The target is the UPF0102 protein DRI71_00315 from Bacteroidota.

Target sequence: MINRKRIGDRGEDNAVNFLLANGYEVLQRNFRFGRGEVDIIAQKSEILVFIEVKTRKNTNYGYPETFLSEPQQERIHLAAEEYVIQNKWQGNIRFDIISILWDADTSNFEHFEDAF

Starting nanobody binder, numbered sequentially rather than by an antibody scheme: QVQLVETGGGLVQPGGSLRLSCTASGFTYPILRMTWYRQAPGKQRELVAVIYFHRGKTNYTDSVRGRFTISRDNTKNMVYLQMNSLKPEDTAVYYCNVNSGGSWGQGTQVTVSS

In silico complex, binder last:
Amino acid sequence: MINRKRIGDRGEDNAVNFLLANGYEVLQRNFRFGRGEVDIIAQKSEILVFIEVKTRKNTNYGYPETFLSEPQQERIHLAAEEYVIQNKWQGNIRFDIISILWDADTSNFEHFEDAF
Amino acid sequence: QVQLVETGGGLVQPGGSLRLSCTASGFTYPILRMTWYRQAPGKQRELVAVIYFHRGKTNYTDSVRGRFTISRDNTKNMVYLQMNSLKPEDTAVYYCNVNSGGSWGQGTQVTVSS
Repeated sequence: MINRKRIGDRGEDNAVNFLLANGYEVLQRNFRFGRGEVDIIAQKSEILVFIEVKTRKNTNYGYPETFLSEPQQERIHLAAEEYVIQNKWQGNIRFDIISILWDADTSNFEHFEDAF
Repeated sequence: QVQLVETGGGLVQPGGSLRLSCTASGFTYPILRMTWYRQAPGKQRELVAVIYFHRGKTNYTDSVRGRFTISRDNTKNMVYLQMNSLKPEDTAVYYCNVNSGGSWGQGTQVTVSS
């Protein structure tokens, strides 16, 4: 019996490993503040990146915006606003989506930079 | 220490136009977005328009979509709200806000009277 929480944790763990392999420093995971929430906060060069991980199954969504509803995007923006205040970040920011397409026992990663 | 100054309100006839301005200062952190809200007497403050600084993406509440345009000066912490085809139901005090923060300015009154 597959634990749904463990499936979600495996997807996020895989996204972190993907980011590390691509030269990102992972700063924080599962950041929450008030209504704000974001899966991964990472940095590459001088850009602070707020990343949401989406696990999909056998679906062809062509546009990153269709992965996240407007309320979900708002929660991530709120998290980013609080994080930059708490950490006194003054540089550029970016919002990304990592999509993990689950097909049987395999997964394929797609990293949408500047997705929203 | 955080200062928000709204200007440009006034009395206008239905169908008229106004352009609101908002200046933000005194922040010790980057501005990621600016939002216009409005509040009519006896009503809750409601979102009108938002602009996100990192991509320039905008969004509007349905009642103003196509009539109002939010924009910003890329070199300043200033944001504008161009209001066209004004209706009596647009009558309210208009406020700007930074990063959904808790600081508010005095607002600027918009009155649309037939």

All structures and binding outcomes here are a computer model's predictions, and none has been measured in the laboratory.

The first mutant changes binder tyrosine 52 to arginine, in CDR2, and gives a large predicted loss against the starting design, which serves as the baseline. Tyr52 lies against His77 in a target helix, whereas with arginine the model cannot place the binder reliably. A flexible, charged chain is probably a poor substitute for a flat ring next to histidine.

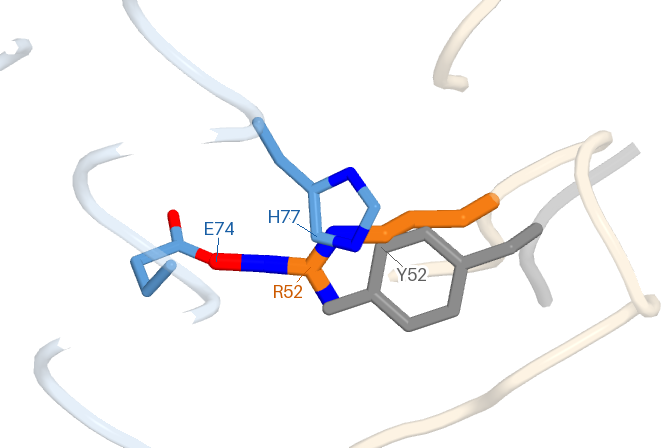
Tyrosine 52 to arginine near target Glu74 and His77, with the old side chain in gray, the new one in orange and target residues in blue. Only one of the repeated predictions is pictured each time, with dashes for its possible hydrogen bonds; some don't hold up in repeat predictions, and the text doesn't count them.

Changing serine 100 to lysine, in the binder's CDR3, makes a far poorer predicted binder. Ser100 only grazes target Leu78 and Glu81, and the lysine mutant has no dependable modelled complex. A positive charge looks reasonable beside an acidic helix, and so little contact is at stake that the result remains unexplained.

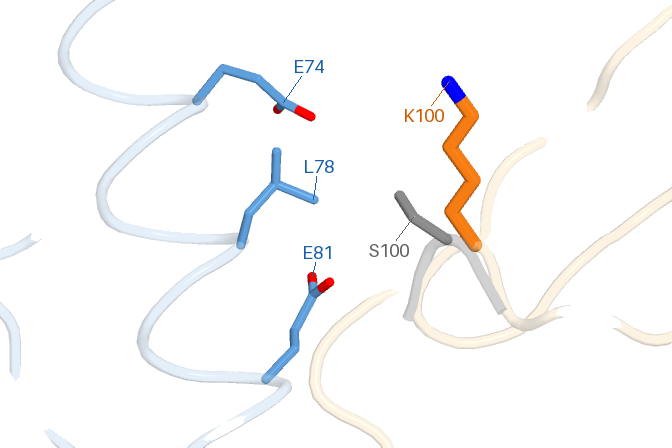
Serine 100 to lysine, with the mutant laid onto the earlier design's pose beside target Glu74, Leu78 and Glu81.

With a change of binder tyrosine 52 to leucine, the design is predicted to bind much more weakly. The tyrosine ring that meets target His77 is gone, and the binding arrangement becomes uncertain. Since both leucine and arginine fare badly, the trouble is unlikely to be charge alone. The position may need the shape of the ring or its hydroxyl group.

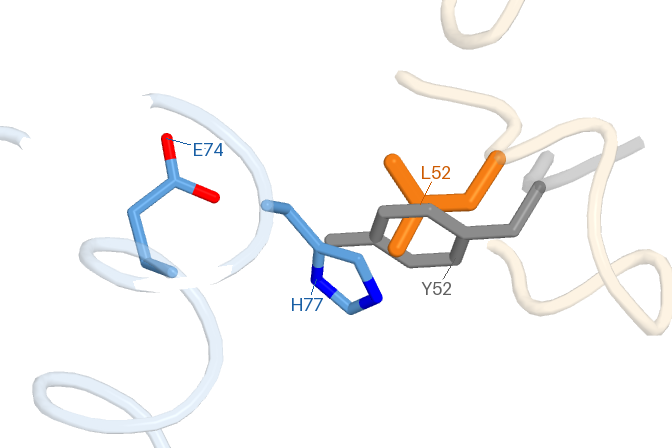
Tyrosine 52 to leucine, shown with target Glu74 and His77.

In the binder's CDR1, arginine 33 to aspartate is predicted to be severely damaging. Arg33 forms salt bridges with target Glu74 and Glu81 and also rests against Glu81, while the mutant yields no trustworthy complex. Aspartate puts a short, negative side chain where a long, positive one meets the glutamates, so attraction plausibly turns into repulsion.

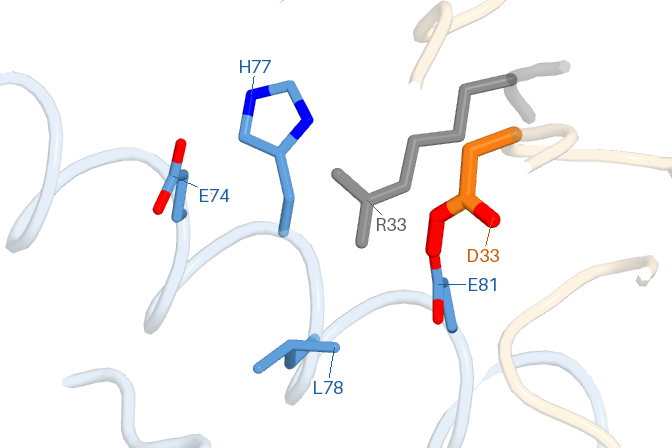
Arginine 33 to aspartate, shown with target Glu74, His77, Leu78 and Glu81.

The change of asparagine 99 to glutamate, in CDR3, brings a large predicted loss. The binder's neutral Asn99 sits against target Glu81, and with glutamate there the model no longer settles on a binding mode. A likely reason is that the new carboxylate would have to lie next to the target's own.

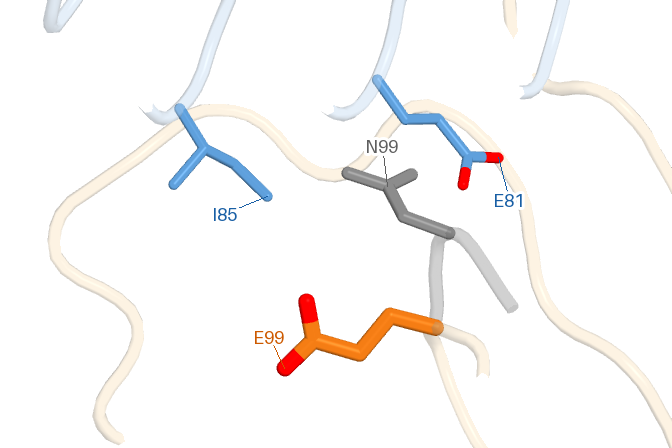
Asparagine 99 to glutamate, shown with target Glu81 and Ile85.

Changing binder tyrosine 29 to lysine, in CDR1, produces a much poorer predicted binder. Tyr29 covers Ile85, a hydrophobic residue on the target helix, but the position of the lysine mutant is too uncertain to assign contacts. Lysine presumably offers this patch too little nonpolar surface, and its charged tip is costly to remove from water.

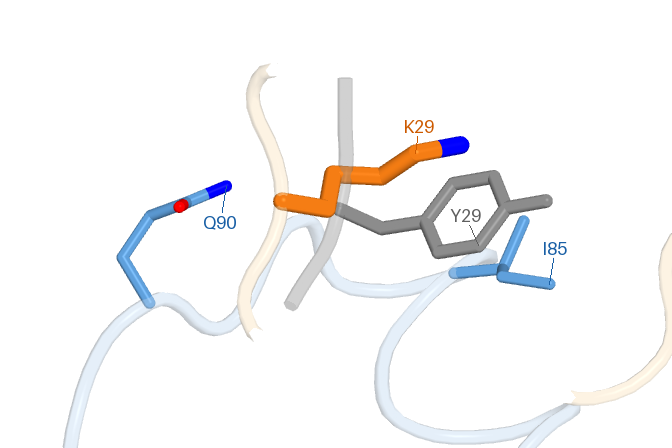
Tyrosine 29 to lysine, with the mutant laid onto the earlier design's pose beside target Ile85 and Gln90.

At the same binder position, tyrosine 29 to phenylalanine is a predicted loss, though a smaller one than with lysine. Phenylalanine keeps a ring that could meet target Ile85, which may soften the damage, yet the model is again unsure how the proteins fit together. Only the hydroxyl is removed, and the baseline contacts do not show why it matters.

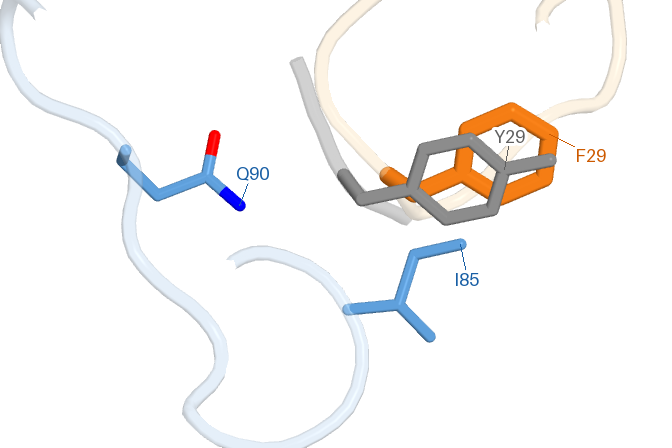
Tyrosine 29 to phenylalanine, shown with target Ile85 and Gln90.

The mutant that changes threonine 28 to proline, in CDR1, is predicted to bind more tightly. Binder Thr28 makes a backbone hydrogen bond to Gln90 in a target loop, whereas Pro28 hardly reaches that residue. The contacts therefore do not account for the gain. Proline restricts backbone rotation, so it may hold CDR1 in a shape that suits the target. This mutant becomes the baseline.

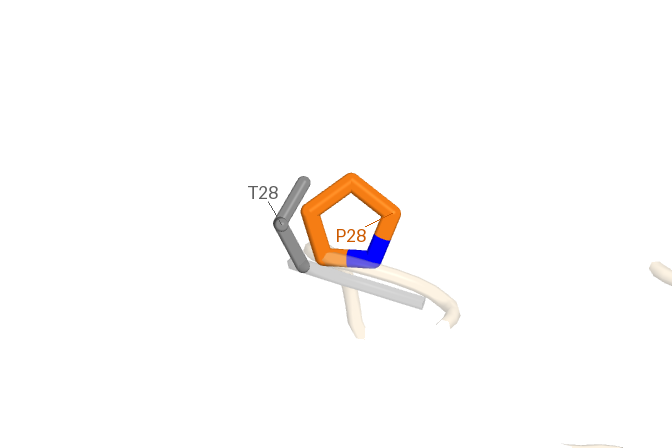
Threonine 28 to proline, with no target residue close enough to be drawn.

The next mutant combines lysine 57 to arginine in CDR2 with serine 100 to arginine and glycine 102 to aspartate in CDR3, and the result is a large predicted loss. Binder Arg57 keeps the hydrogen bond that lysine makes to target Gln73. Arg100 goes beyond the glancing contact of serine, lying against target Leu78 and Glu81 and making a backbone hydrogen bond to Glu81. Position 102 has no lasting contact with the target as either residue.

Elsewhere, binder Pro30 leaves target Trp89, binder Arg33 loses its salt bridge to Glu74, and binder Arg55 loses its hydrogen bond to the backbone of Ala115. These scattered losses suggest a shift of the whole binder. Replacing a flexible glycine could distort CDR3, but no single change can be blamed. The baseline still carries only Pro28.

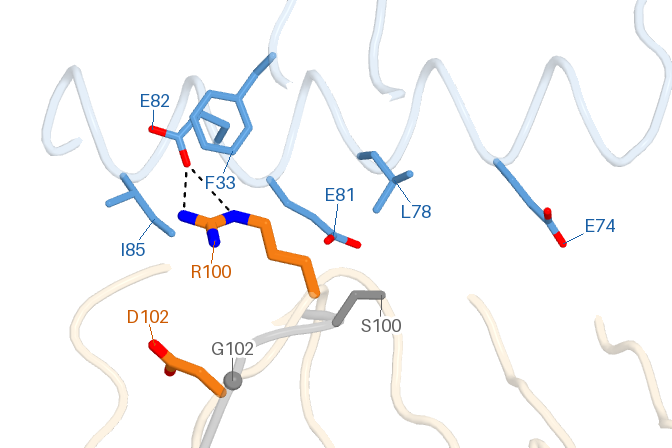
Serine 100 to arginine and glycine 102 to aspartate, shown with target Phe33, Glu74, Leu78, Glu81, Glu82 and Ile85.

Another combination changes binder proline 30 to isoleucine, lysine 57 to arginine and serine 100 to arginine, and it gives a predicted gain. In CDR1, Pro30 rests on target Val84, Trp89 and Gln90. Ile30 stays against Val84 and Gln90 and forms a hydrogen bond between its own backbone and that of Trp89. Unlike proline, isoleucine has a backbone amide hydrogen and more freedom to turn, either of which could help it pair with this loop.

Binder position 57 trades its hydrogen bond to target Gln73 for a salt bridge to Glu74, while binder Arg33 gives up its own bridge to Glu74. Arg100 forms a salt bridge with target Glu82, makes a backbone hydrogen bond to Glu81 and leans on Ile85. Binder Tyr29 also gains contact with target Val84 and Lys88. The same two arginines appear in the preceding mutant, so they do not guarantee a gain, and the credit here belongs to the combination. All three changes join Pro28 in the baseline.

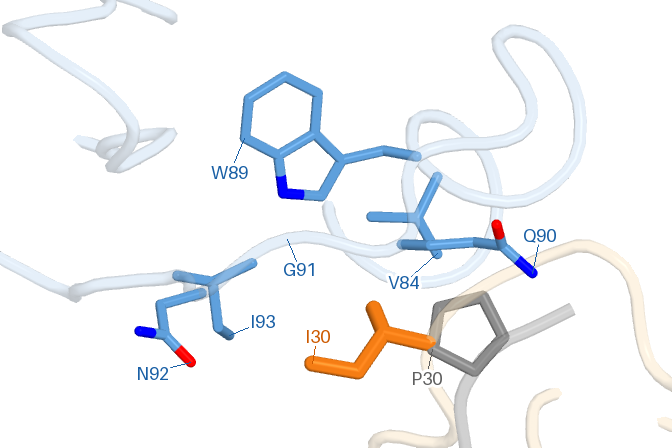
Proline 30 to isoleucine, shown with target Val84, Trp89, Gln90, Gly91, Asn92 and Ile93.

Changing binder proline 28 to isoleucine is predicted to be strongly damaging. Pro28 only brushes target Lys88, Trp89 and Gln90, while Ile28 presses against Lys88 and makes a backbone hydrogen bond to Gln90. However, binder Tyr29 leaves target Val84, and binder Arg100 loses its bonds to Glu81 and Glu82 as it picks up contact with Leu78. Both threonine and isoleucine engage the target more directly than proline and still fare worse, which supports the inference that position 28 matters through loop shape.

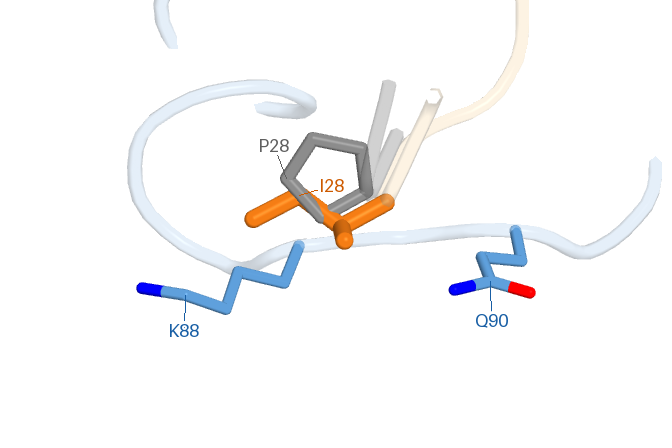
Proline 28 to isoleucine, shown with target Lys88 and Gln90.

With tyrosine 29 to glycine, the nanobody is predicted to bind far more weakly. In this baseline Tyr29 lies across target Val84, Ile85 and Lys88, and without its side chain no reliable complex emerges. Glycine probably leaves that surface uncovered and loosens CDR1. Tyrosine thus outperforms lysine, phenylalanine and glycine in the predictions.

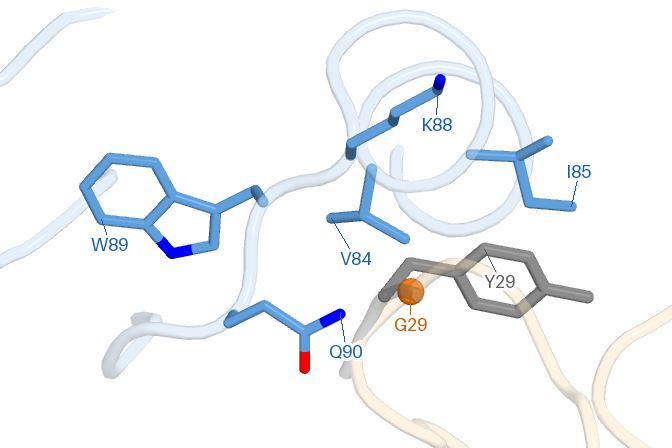
Tyrosine 29 to glycine, shown with target Val84, Ile85, Lys88, Trp89 and Gln90.

A change of binder arginine 33 to tyrosine leads to a large predicted loss. Arg33 now lies along target Glu81 and forms a salt bridge with it, whereas the tyrosine mutant cannot be positioned with any certainty. Tyrosine supplies bulk and a hydrogen bond donor but no positive charge. Together with the aspartate result, this suggests that the site needs a positive group able to reach Glu81.

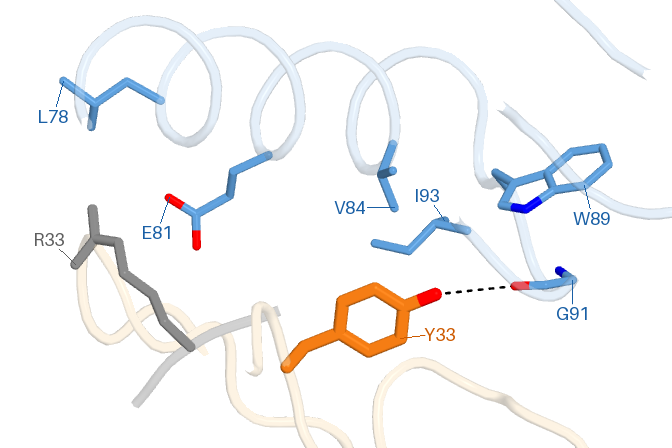
Arginine 33 to tyrosine, shown with target Leu78, Glu81, Val84, Trp89, Gly91 and Ile93.

In CDR3, asparagine 99 to tyrosine makes a better predicted binder. Asn99 rests only on target Glu81, while Tyr99 spreads across Leu78, Glu81, Glu82 and Ile85 and hydrogen bonds to Glu82. Tyrosine seems well matched to this mixed helical surface, with a ring for the nonpolar atoms, a hydroxyl for a carboxylate and none of the negative charge that glutamate brings.

Some contacts are lost: binder Tyr29 with target Val84, the hydrogen bond from binder His54 to target Asp114, and the backbone hydrogen bond from binder Arg100 to target Glu81. The broader coverage of the helix apparently outweighs them, and Tyr99 is carried into the baseline.

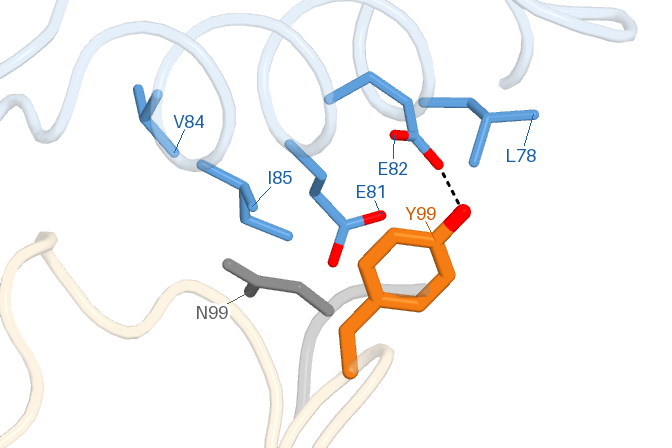
Asparagine 99 to tyrosine, shown with target Leu78, Glu81, Glu82, Val84 and Ile85.

The mutant with phenylalanine 27 to methionine, in CDR1, is predicted to bind more weakly. Binder Phe27 makes a backbone hydrogen bond to target Gln90, which Met27 only skims. The backbone of binder Pro28 bonds to Gln90 instead, and Ile30 no longer packs against target Trp89. Because Phe27 makes its contact through the backbone, its ring may act indirectly by supporting the shape of CDR1.

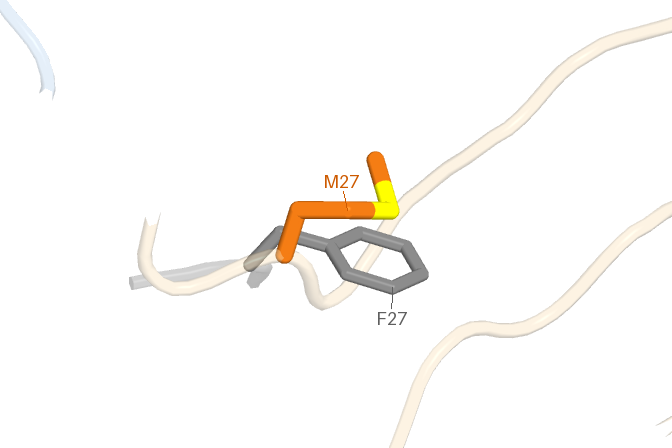
Phenylalanine 27 to methionine, with no target residue near enough to be drawn.

In CDR2, arginine 55 to leucine is predicted to be tolerated, with essentially no gain or loss. Binder Arg55 hydrogen bonds to the backbone of target Asp114 and lies against Phe116, while Leu55 meets Gln73 and His77 instead. Binder His54 gains contact with target Ile93 but loses its hydrogen bond to the Phe116 backbone, and binder Ile30 loses its packing with Trp89. The new contacts seem to offset the old ones, and the baseline keeps Arg55.

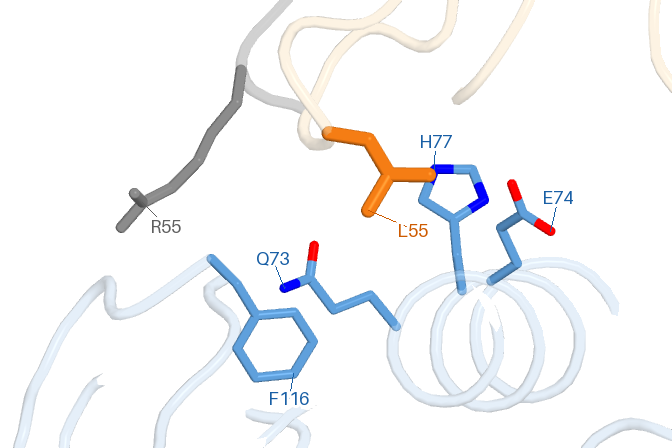
Arginine 55 to leucine, with the old binder laid onto the new pose beside target Gln73, Glu74, His77 and Phe116.

Changing binder isoleucine 30 to proline, the starting residue, causes a large predicted loss. Ile30 fits against target Val84, Trp89 and Gln90 and pairs with the Trp89 backbone, whereas Pro30 makes only faint contact with Trp89 and Gln90. Binder Phe27 also loses its hydrogen bond to Gln90, and binder Tyr29 leaves Lys88. New contacts of binder Tyr52 with target His77 and binder His54 with target Asp114 do not compensate. This single change shows that Ile30 matters to the prediction in this baseline, probably by seating CDR1 against the target loop. Ile30 stays.

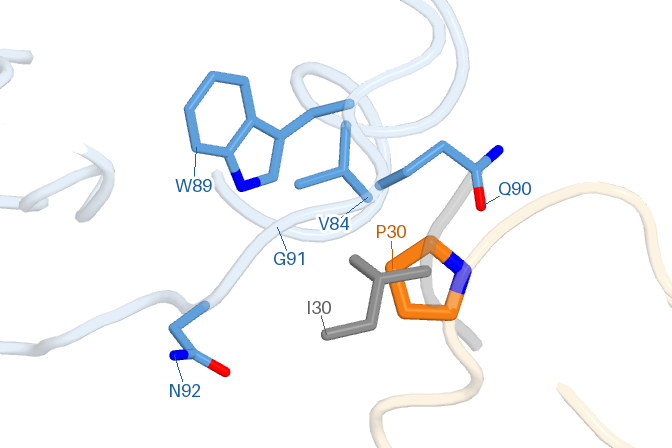
Isoleucine 30 to proline, shown with target Val84, Trp89, Gln90, Gly91 and Asn92.

The best design overall carries threonine 28 to proline, proline 30 to isoleucine, lysine 57 to arginine, asparagine 99 to tyrosine and serine 100 to arginine. It is a far better predicted binder than the starting design, and its interface is modelled with confidence.

Final sequence: QVQLVETGGGLVQPGGSLRLSCTASGFPYIILRMTWYRQAPGKQRELVAVIYFHRGRTNYTDSVRGRFTISRDNTKNMVYLQMNSLKPEDTAVYYCNVYRGGSWGQGTQVTVSS

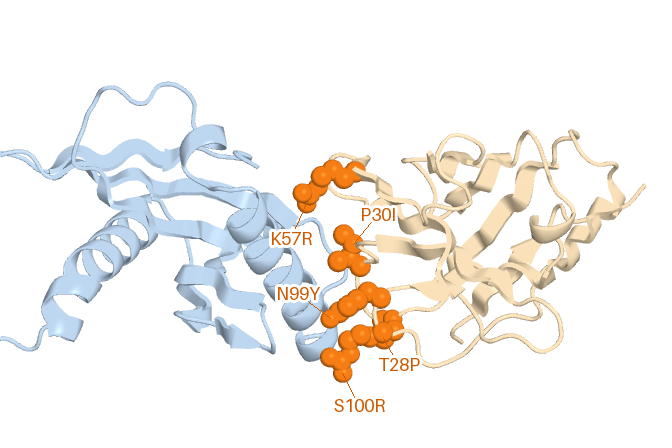
The whole final complex, with the target in pale blue, the binder in pale orange and the side chains that differ from the start as orange spheres.

Against this target, the predictions favor a binder that matches both the acidic and the hydrophobic residues of the helix around Glu81. On the binder, that means arginine at 33 to pair with target Glu81, tyrosine at 29 to cover Ile85 and nearby Lys88, and tyrosine at 99 to lie along the helix and bond to Glu82. Binder Arg100 also suits Glu82 and Ile85, although it and Arg57 are supported only as part of a combination, and lysine at 100 on its own is a large predicted loss.

At the target loop around Trp89 and Gln90, the predictions favor a CDR1 that can make backbone hydrogen bonds, with hydrophobic Ile30 against the target and Phe27 and Pro28 probably setting its shape. Binder Leu32 meets target Glu81 and Ile93, and binder His54 meets Phe95 and the Phe116 backbone, but neither is tested by a change. Binder position 52 favors tyrosine over arginine or leucine, while 55 accepts either arginine or leucine.

The binder changes to avoid, as far as these predictions go, are acidic side chains at 33 or 99, loss of the positive charge at 33, replacement of the aromatic residues at 27, 29 or 52, removal of proline at 28, and proline at 30.